How do you hold a protein surface that offers a large aromatic ring on a helix, a stretch of strand, and a loop full of negative charge? The ring invites burial, while the acids give up their water reluctantly. That is the problem posed by our target, a polymerase nucleotidyl transferase domain-containing protein from unclassified Acidobacteriota. Every structure and verdict here is computed, with no affinity measured.

The target: MGRSPAAVRLPVVVQTTLDAFVAGVRERFGPRVAEIRLFGSYARAEATEDSDVDCLVLLDRVDQDDDRAVTNLAADLTWQIAGVVVSPMTMSVAEFEAWKALERRTPLEIEREGIPL

The starting nanobody, our first lead: QVQLVESVGGLVQPGDSLRLSCAASGPPLKIKASAWFRQVPGKEREFVSHILHSGRTNYADSVEGRFTISRDSAKRTVYLQMNTLAPEDTAAYYCAAKVLVPNDDGGFKLEQSWGQGTLVTVSS

This is the structural model for those sequences.
């Protein structure tokens, strides 16, 4: 279970960028979207001006075209909006669950600290 | 402050290769990301490729597999290797960078700089 969205304040430019990213992902994938989650330093309220905006996108399945669509959206937003670098990670739900089962640091941090979008 | 200067483009034949470079001059500020864009007259500027400080790269679908972005951090220069050029690749090519710039109060902000552009023409 992630952190409550109300627990983290984001700079306006970051929130605007996240809103556009979420909207773009949901428009492209529709019901295939299982979850979109903010993680990393912004989710921990530890972000600096050097921080990327780290986003997890969970889909029902992920092929190379799906991953490219997400990274292209993130790249478009990164270069449209000064002051932001968007860094997406796209996985299927099954891949993410398998990753968590290996007890690696990153997926456990995402589960513990990530903020649903 | 940081200025970006693209190499001279050129006129090439279909199937040729061309390498563009983009050098950063001015204060030695940290570059968080570098990119190439292109623009055909009358159309909107189009993303081609970027490379993040981490080394992660991304490419537009139309150039994937043919173009390669790379970086020489010591020279503060980013490159675009363009292989298998086609008439559809004809455009003005622009480099861009996200630069970490100091504030008056001792903090930093992320700014975006653009080059002046260079013309690449692939004969039809």
């Amino acid at each position: 279970m992630g952190r409550s969205p109300a627990a983290v304040r984001l700079p306006v430019v970051v929130q605007t960028t996240l809103d556009a990213f979420v909207a773009g992902v949901r428009e492209r994938f529709g019901p295939r979207v299982a979850e979109i989650r903010l993680f990393g330093s912004y989710a921990r309220a530890e972000a600096t001006e050097d921080s990327d905006v780290d986003c997890l996108v969970l889909l029902d399945r992920v092929d190379q075209d799906d991953d490219r669509a997400v990274t292209n959206l993130a790249a478009d937003l990164t270069w449209q909006i000064a002051g932001v670098v968007v860094s997406p990670m796209t996985m299927s739900v099954a891949e993410f669950e398998a990753w968590k089962a290996l007890e690696r640091r990153t997926p456990l941090e995402i589960e513990r600290e990530g903020i649903p979008l | 402050q940081v200025q970006l200067v693209e190499s001279v483009g050129g006129l090439v034949q279909p199937g040729d290769s061309l390498r563009l470079s983009c050098a950063a001059s001015g204060p030695p500020l940290k570059i968080k990301a570098s990119a190439w864009f292109r623009q055909v007259p009358g159309k909107e500027r189009e993303f081609v490729s970027h490379i993040l400080h981490s080394g992660r790269t991304n490419y537009a679908d139309s150039v994937e597999g043919r173009f390669t972005i790379s970086r020489d951090s010591a020279k503060r220069t980013v490159y675009l290797q363009m292989n298998t050029l086609a008439p559809e690749d004809t455009a003005a090519y622009y480099c861009a960078a996200k630069v970490l710039v100091p504030n008056d109060d001792g903090g930093f902000k992320l700014e975006q700089s653009w080059g002046q552009g260079t013309l690449v023409t692939v004969s039809s």

We number sequentially along each chain, without an antibody numbering scheme. The ring is the target's W79, the strand spans V85 to P88, and the acids are E49, D50 and D52. Mutations are always in the binder.

## Step 1: Two lysines and a tyrosine

The K30S, Y59I and K98A variant, modelled with the target, is seemingly a far weaker binder. In the lead, K30 forms a salt bridge with the target's D50, K98 hydrogen-bonds to its backbone at T78, I81 and V84, and Y59 grazes N72. The variant has no reliable pose. Losing both amines is a plausible cause.

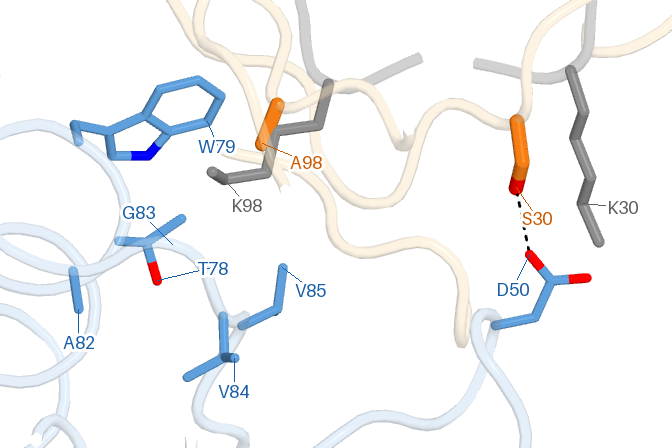
K98A and K30S near the target's D50, T78 and W79, with old side chains gray, new ones orange and target residues blue. These views use one predicted model apiece and draw its polar contacts as dashes; some don't hold up in repeat predictions, and the text doesn't count them.

## Step 2: Positions 34 and 56

With S34M and R56Q, the predicted grip stays about the same. Either residue at 34 only brushes the target's W79. Glutamine gives up arginine's hydrogen bond to the target's S87, so that bond looks dispensable. We keep the original.

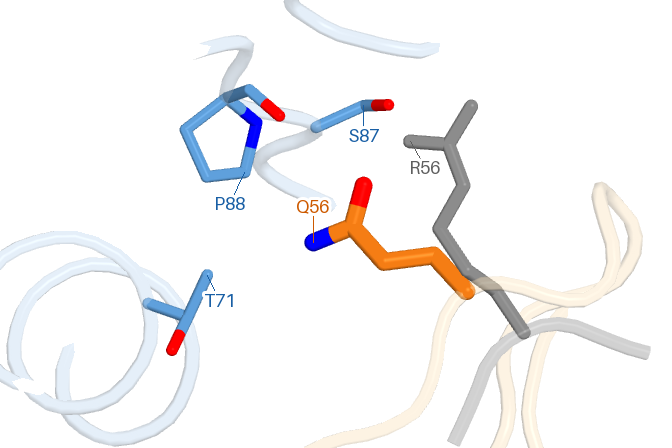
R56Q beside the target's T71, S87 and P88.

## Step 3: Facing the acidic loop

In the calculation, K32Y, L52M and L100Y appear to compromise binding severely. K32 bridges the target's D50 and D52, while L52 rests on V85 and L100 on E49. Tyrosine cannot replace that positive charge, though with no dependable pose we cannot apportion blame.

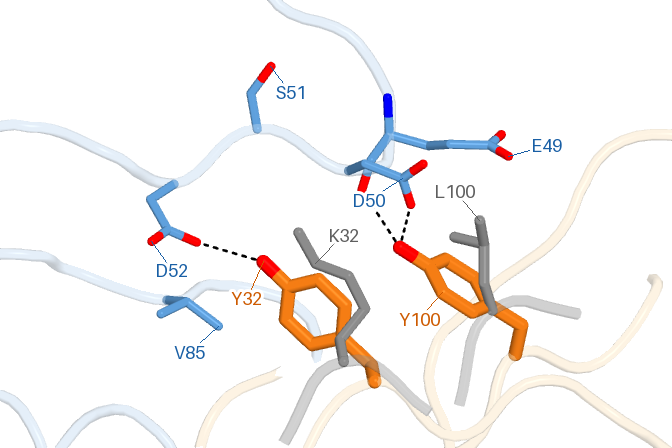
K32Y and L100Y by the target's E49, D50 and D52.

## Step 4: Two changes in CDR2

Here's what H50K and R56S do: they sharply lower predicted affinity. H50 both packs against and hydrogen-bonds to the target's W79, a double role a flexible lysine may struggle to fill. Serine also shortens the reach toward S87. No convincing complex emerges to separate these effects.

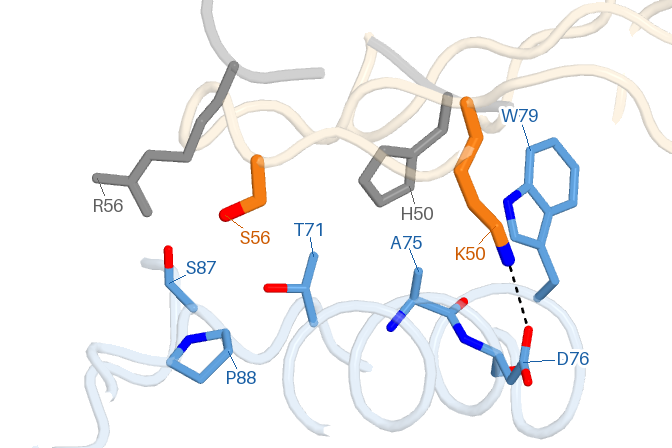
H50K and R56S with the target's A75, W79 and S87.

## Step 5: Three hydrophobic replacements

The modelled K30F, A35Y and K98I variant looks much weaker, and its placement is uncertain. The amines serving the target's D50 and backbone disappear again. Tyrosine may also crowd W79, which lies against the tiny A35.

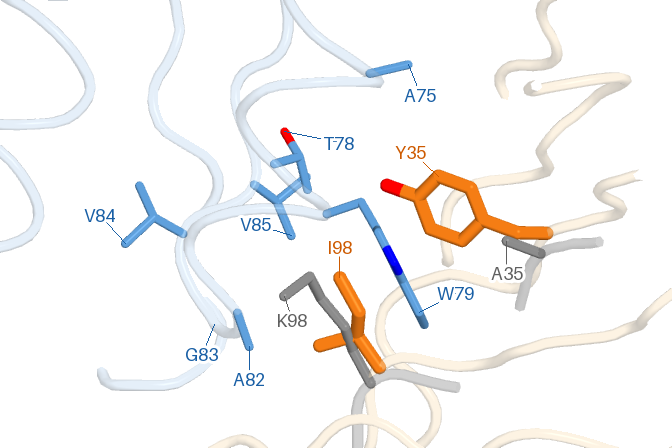
K98I and A35Y around the target's T78, W79 and V84.

## Step 6: Along the strand

With L52G, R56K and A97S, the binder is expected to hold less well. Glycine abandons the target's V85, lysine bonds to the P88 backbone instead of S87, and position 97 still just skims W79. The binder's F47 also comes off W79, suggesting a wider loosening.

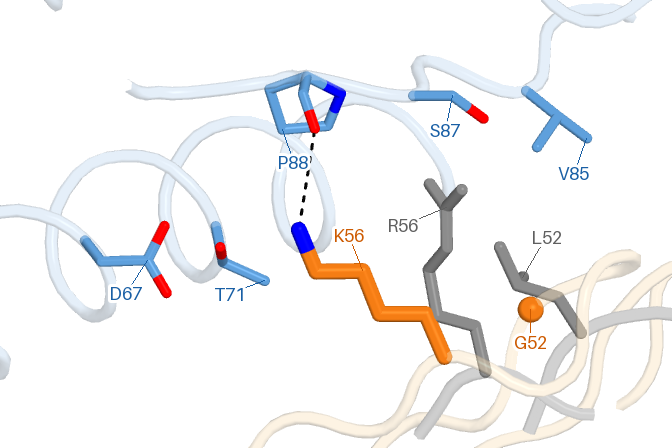
R56K and L52G near the target's V85, S87 and P88.

## Step 7: Positions 56 and 58

By the prediction, R56Q and N58A boost binding greatly, and this becomes the current lead. Q56 hydrogen-bonds to the target's P88 backbone. A58 keeps its packing on T71 but sheds asparagine's hydrogen bonds to T71 and N72.

Why might fewer bonds help? A polar group must shed water to bind, and its new bonds may not repay that cost. R56Q was neutral alongside S34M, which hints at alanine, but neither mutation is tested alone.

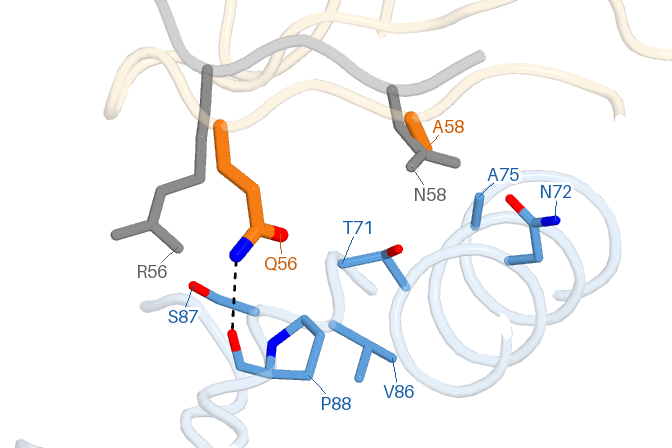
N58A and R56Q beside the target's T71, N72 and P88.

## Step 8: Around the ring and CDR3

What do A35L, K98G and F108L do? Computed affinity falls steeply, and no pose is trustworthy. Leucine adds bulk beside the target's W79, glycine removes K98's backbone bonds, and F108's ring no longer covers E49. Any of these could contribute.

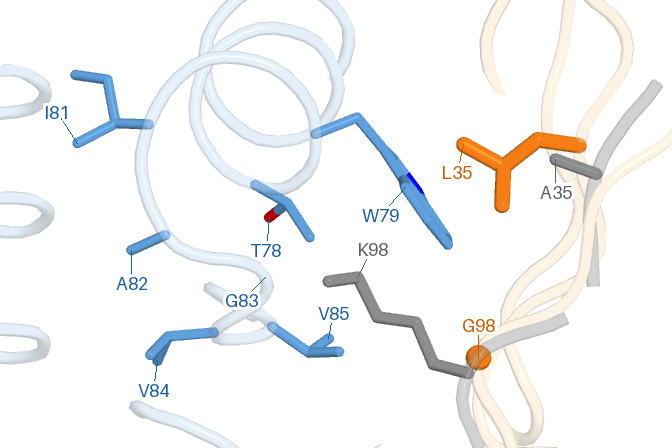
K98G and A35L near the target's T78, W79 and V84.

## Step 9: Branched side chains and a glycine

The A35V, L52T and A97G variant is seemingly far weaker in the model. Valine still meets the target's W79 and position 97 stays marginal, but the binder's F47 and A96 lose the ring, perhaps nudged away by valine. Threonine scarcely reaches V85, where leucine covered both V85 and S87.

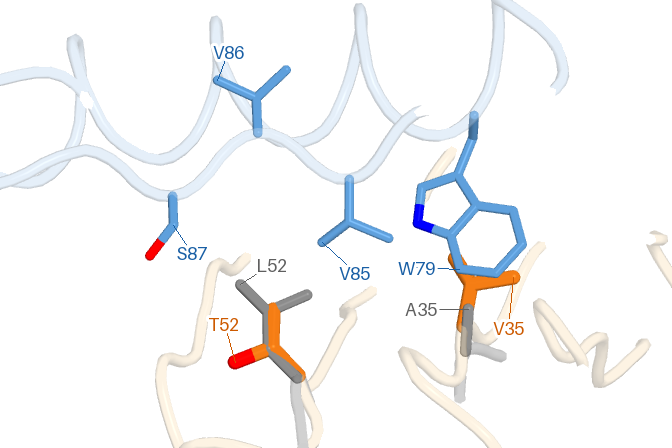
L52T and A35V with the target's W79, V85 and S87.

## Step 10: Three changes in CDR2

With L52F, A58S and Y59I, the predicted grip is much poorer. Locally, things look fine: phenylalanine lies on the target's V85 and P88, and both S58 and the I59 backbone bond to N72. But the binder's A33 and F47 leave W79, and D61 loses N72. The new contacts may come at the expense of the overall fit.

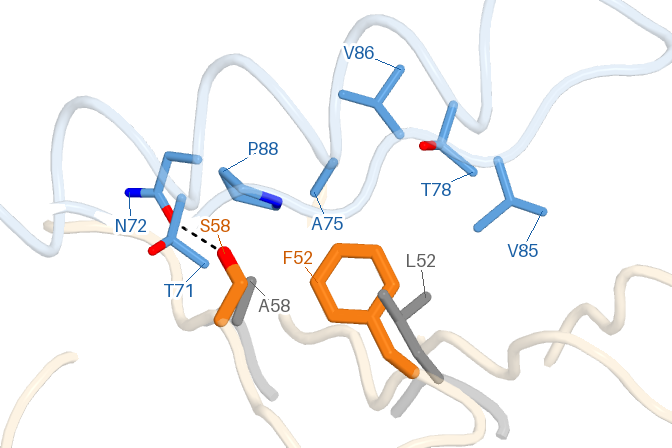
L52F and A58S near the target's T71, N72, V85 and P88.

## Step 11: Rearranging the charges

Computationally, Q56K, K98L and Q112R appear neutral, so the current lead stays. K56 bonds to the target's S87. Leucine forfeits K98's three backbone partners but packs on W79 and A82, while R112 bonds to the W79 and Q80 backbone. So K98 can be replaced, possibly because arginine compensates nearby.

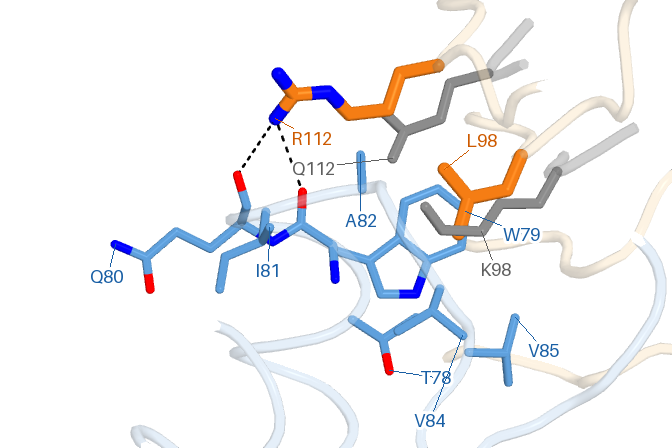
K98L and Q112R by the target's W79, Q80 and A82.

## Step 12: Positions 56, 98 and 108

Here's the effect of Q56S, K98L and F108I: lower predicted affinity. Serine loses the target's P88, and L98 packs only on W79, this time without R112. Although I108 adds a backbone bond to E49, the binder's L100 leaves that residue and F47 leaves W79.

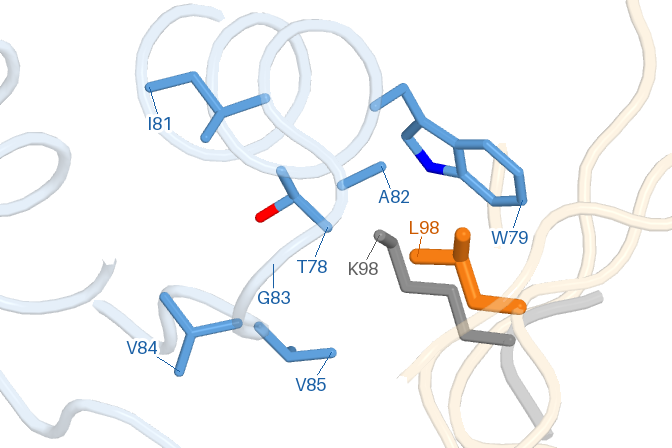
K98L among the target's T78, W79 and V84.

## Step 13: At the margins

The S34M, G107K and K109V variant models as a stronger binder and becomes the current lead. M34 still grazes the target's W79, K107 barely reaches E49, and position 109 makes no lasting contact. Lysine near an acid may help, but the contacts do not really explain the gain.

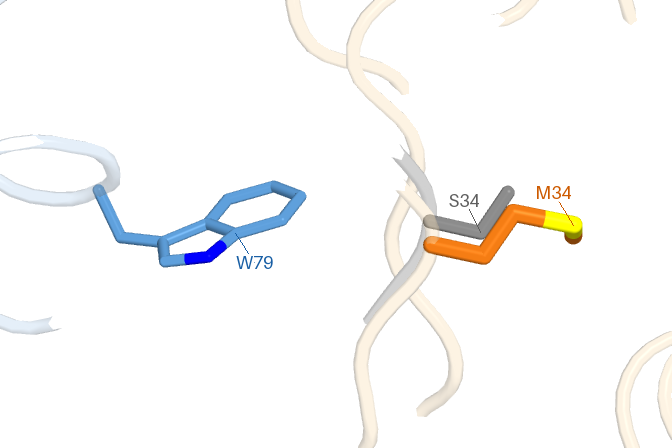
S34M next to the target's W79.

## Step 14: Positions 28, 56 and 58

With P28I, Q56D and A58N, the binder is predicted to grip far worse. Position 28 stays clear of the target. Aspartate loses the target's P88, and the binder's L52 slips off V85 and S87. Asparagine recovers its bonds to T71 and N72, which evidently do not rescue this combination.

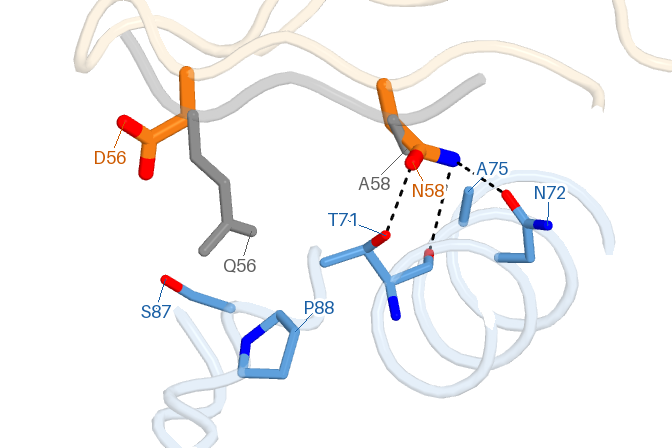
A58N and Q56D near the target's T71, N72 and P88.

## Step 15: CDR1 and CDR3

In the model, P28I, P102R and F108V appear to improve binding, and we carry them forward. Neither I28 nor R102 touches the target steadily, and V108 retreats to the fringe of E49. The binder's Q112 gains a bond to the W79 backbone. Replacing two prolines may let the loops settle differently, but the contacts leave the cause open.

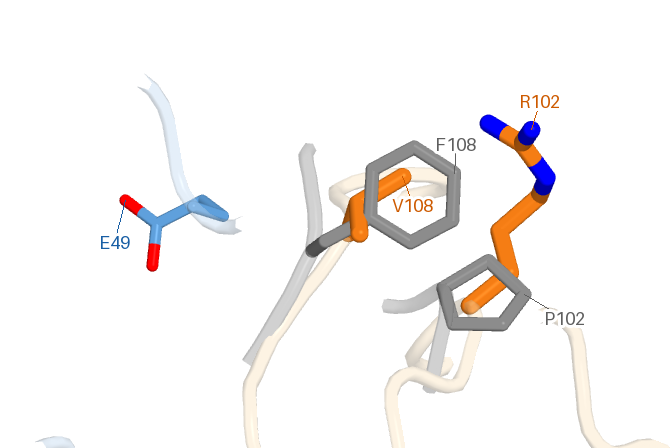
F108V and P102R with the target's E49.

## What this target wants

The best design combines steps 7, 13 and 15, with a confidently modelled interface and far stronger predicted binding than the start.

Its sequence: QVQLVESVGGLVQPGDSLRLSCAASGPILKIKAMAWFRQVPGKEREFVSHILHSGQTAYADSVEGRFTISRDSAKRTVYLQMNTLAPEDTAAYYCAAKVLVRNDDGKVVLEQSWGQGTLVTVSS

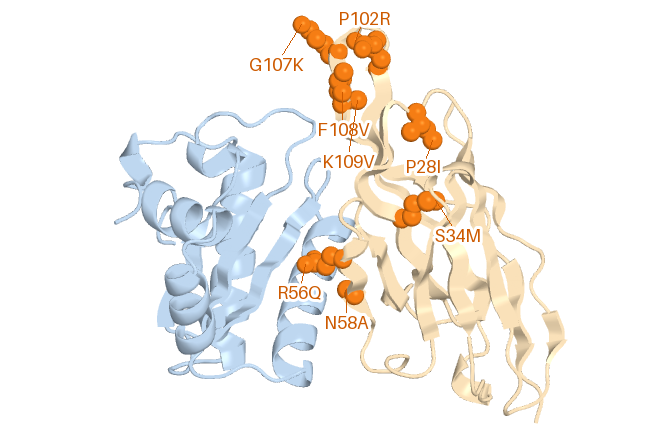
The final complex, target pale blue and binder pale orange, with changed side chains as orange spheres.

The predictions favor a snug pocket for the target's W79: small alanines at binder positions 33, 35 and 96, and rings at 37, 47 and 50. They favor lysines at 30 and 32 facing the acidic loop, and K98 with Q112 to engage the backbone around W79, though leucine with arginine is tolerated in a variant also carrying Q56K. Along the strand they favor L52 and Q56, with a small, nonpolar A58 against T71.

What they discourage, always from mutations made in combination, is enlarging A35, replacing L52 or H50, stripping charge from 30 or 32, and putting serine or aspartate at 56. Above all, be wary of an extra hydrogen bond that comes with looser packing around W79.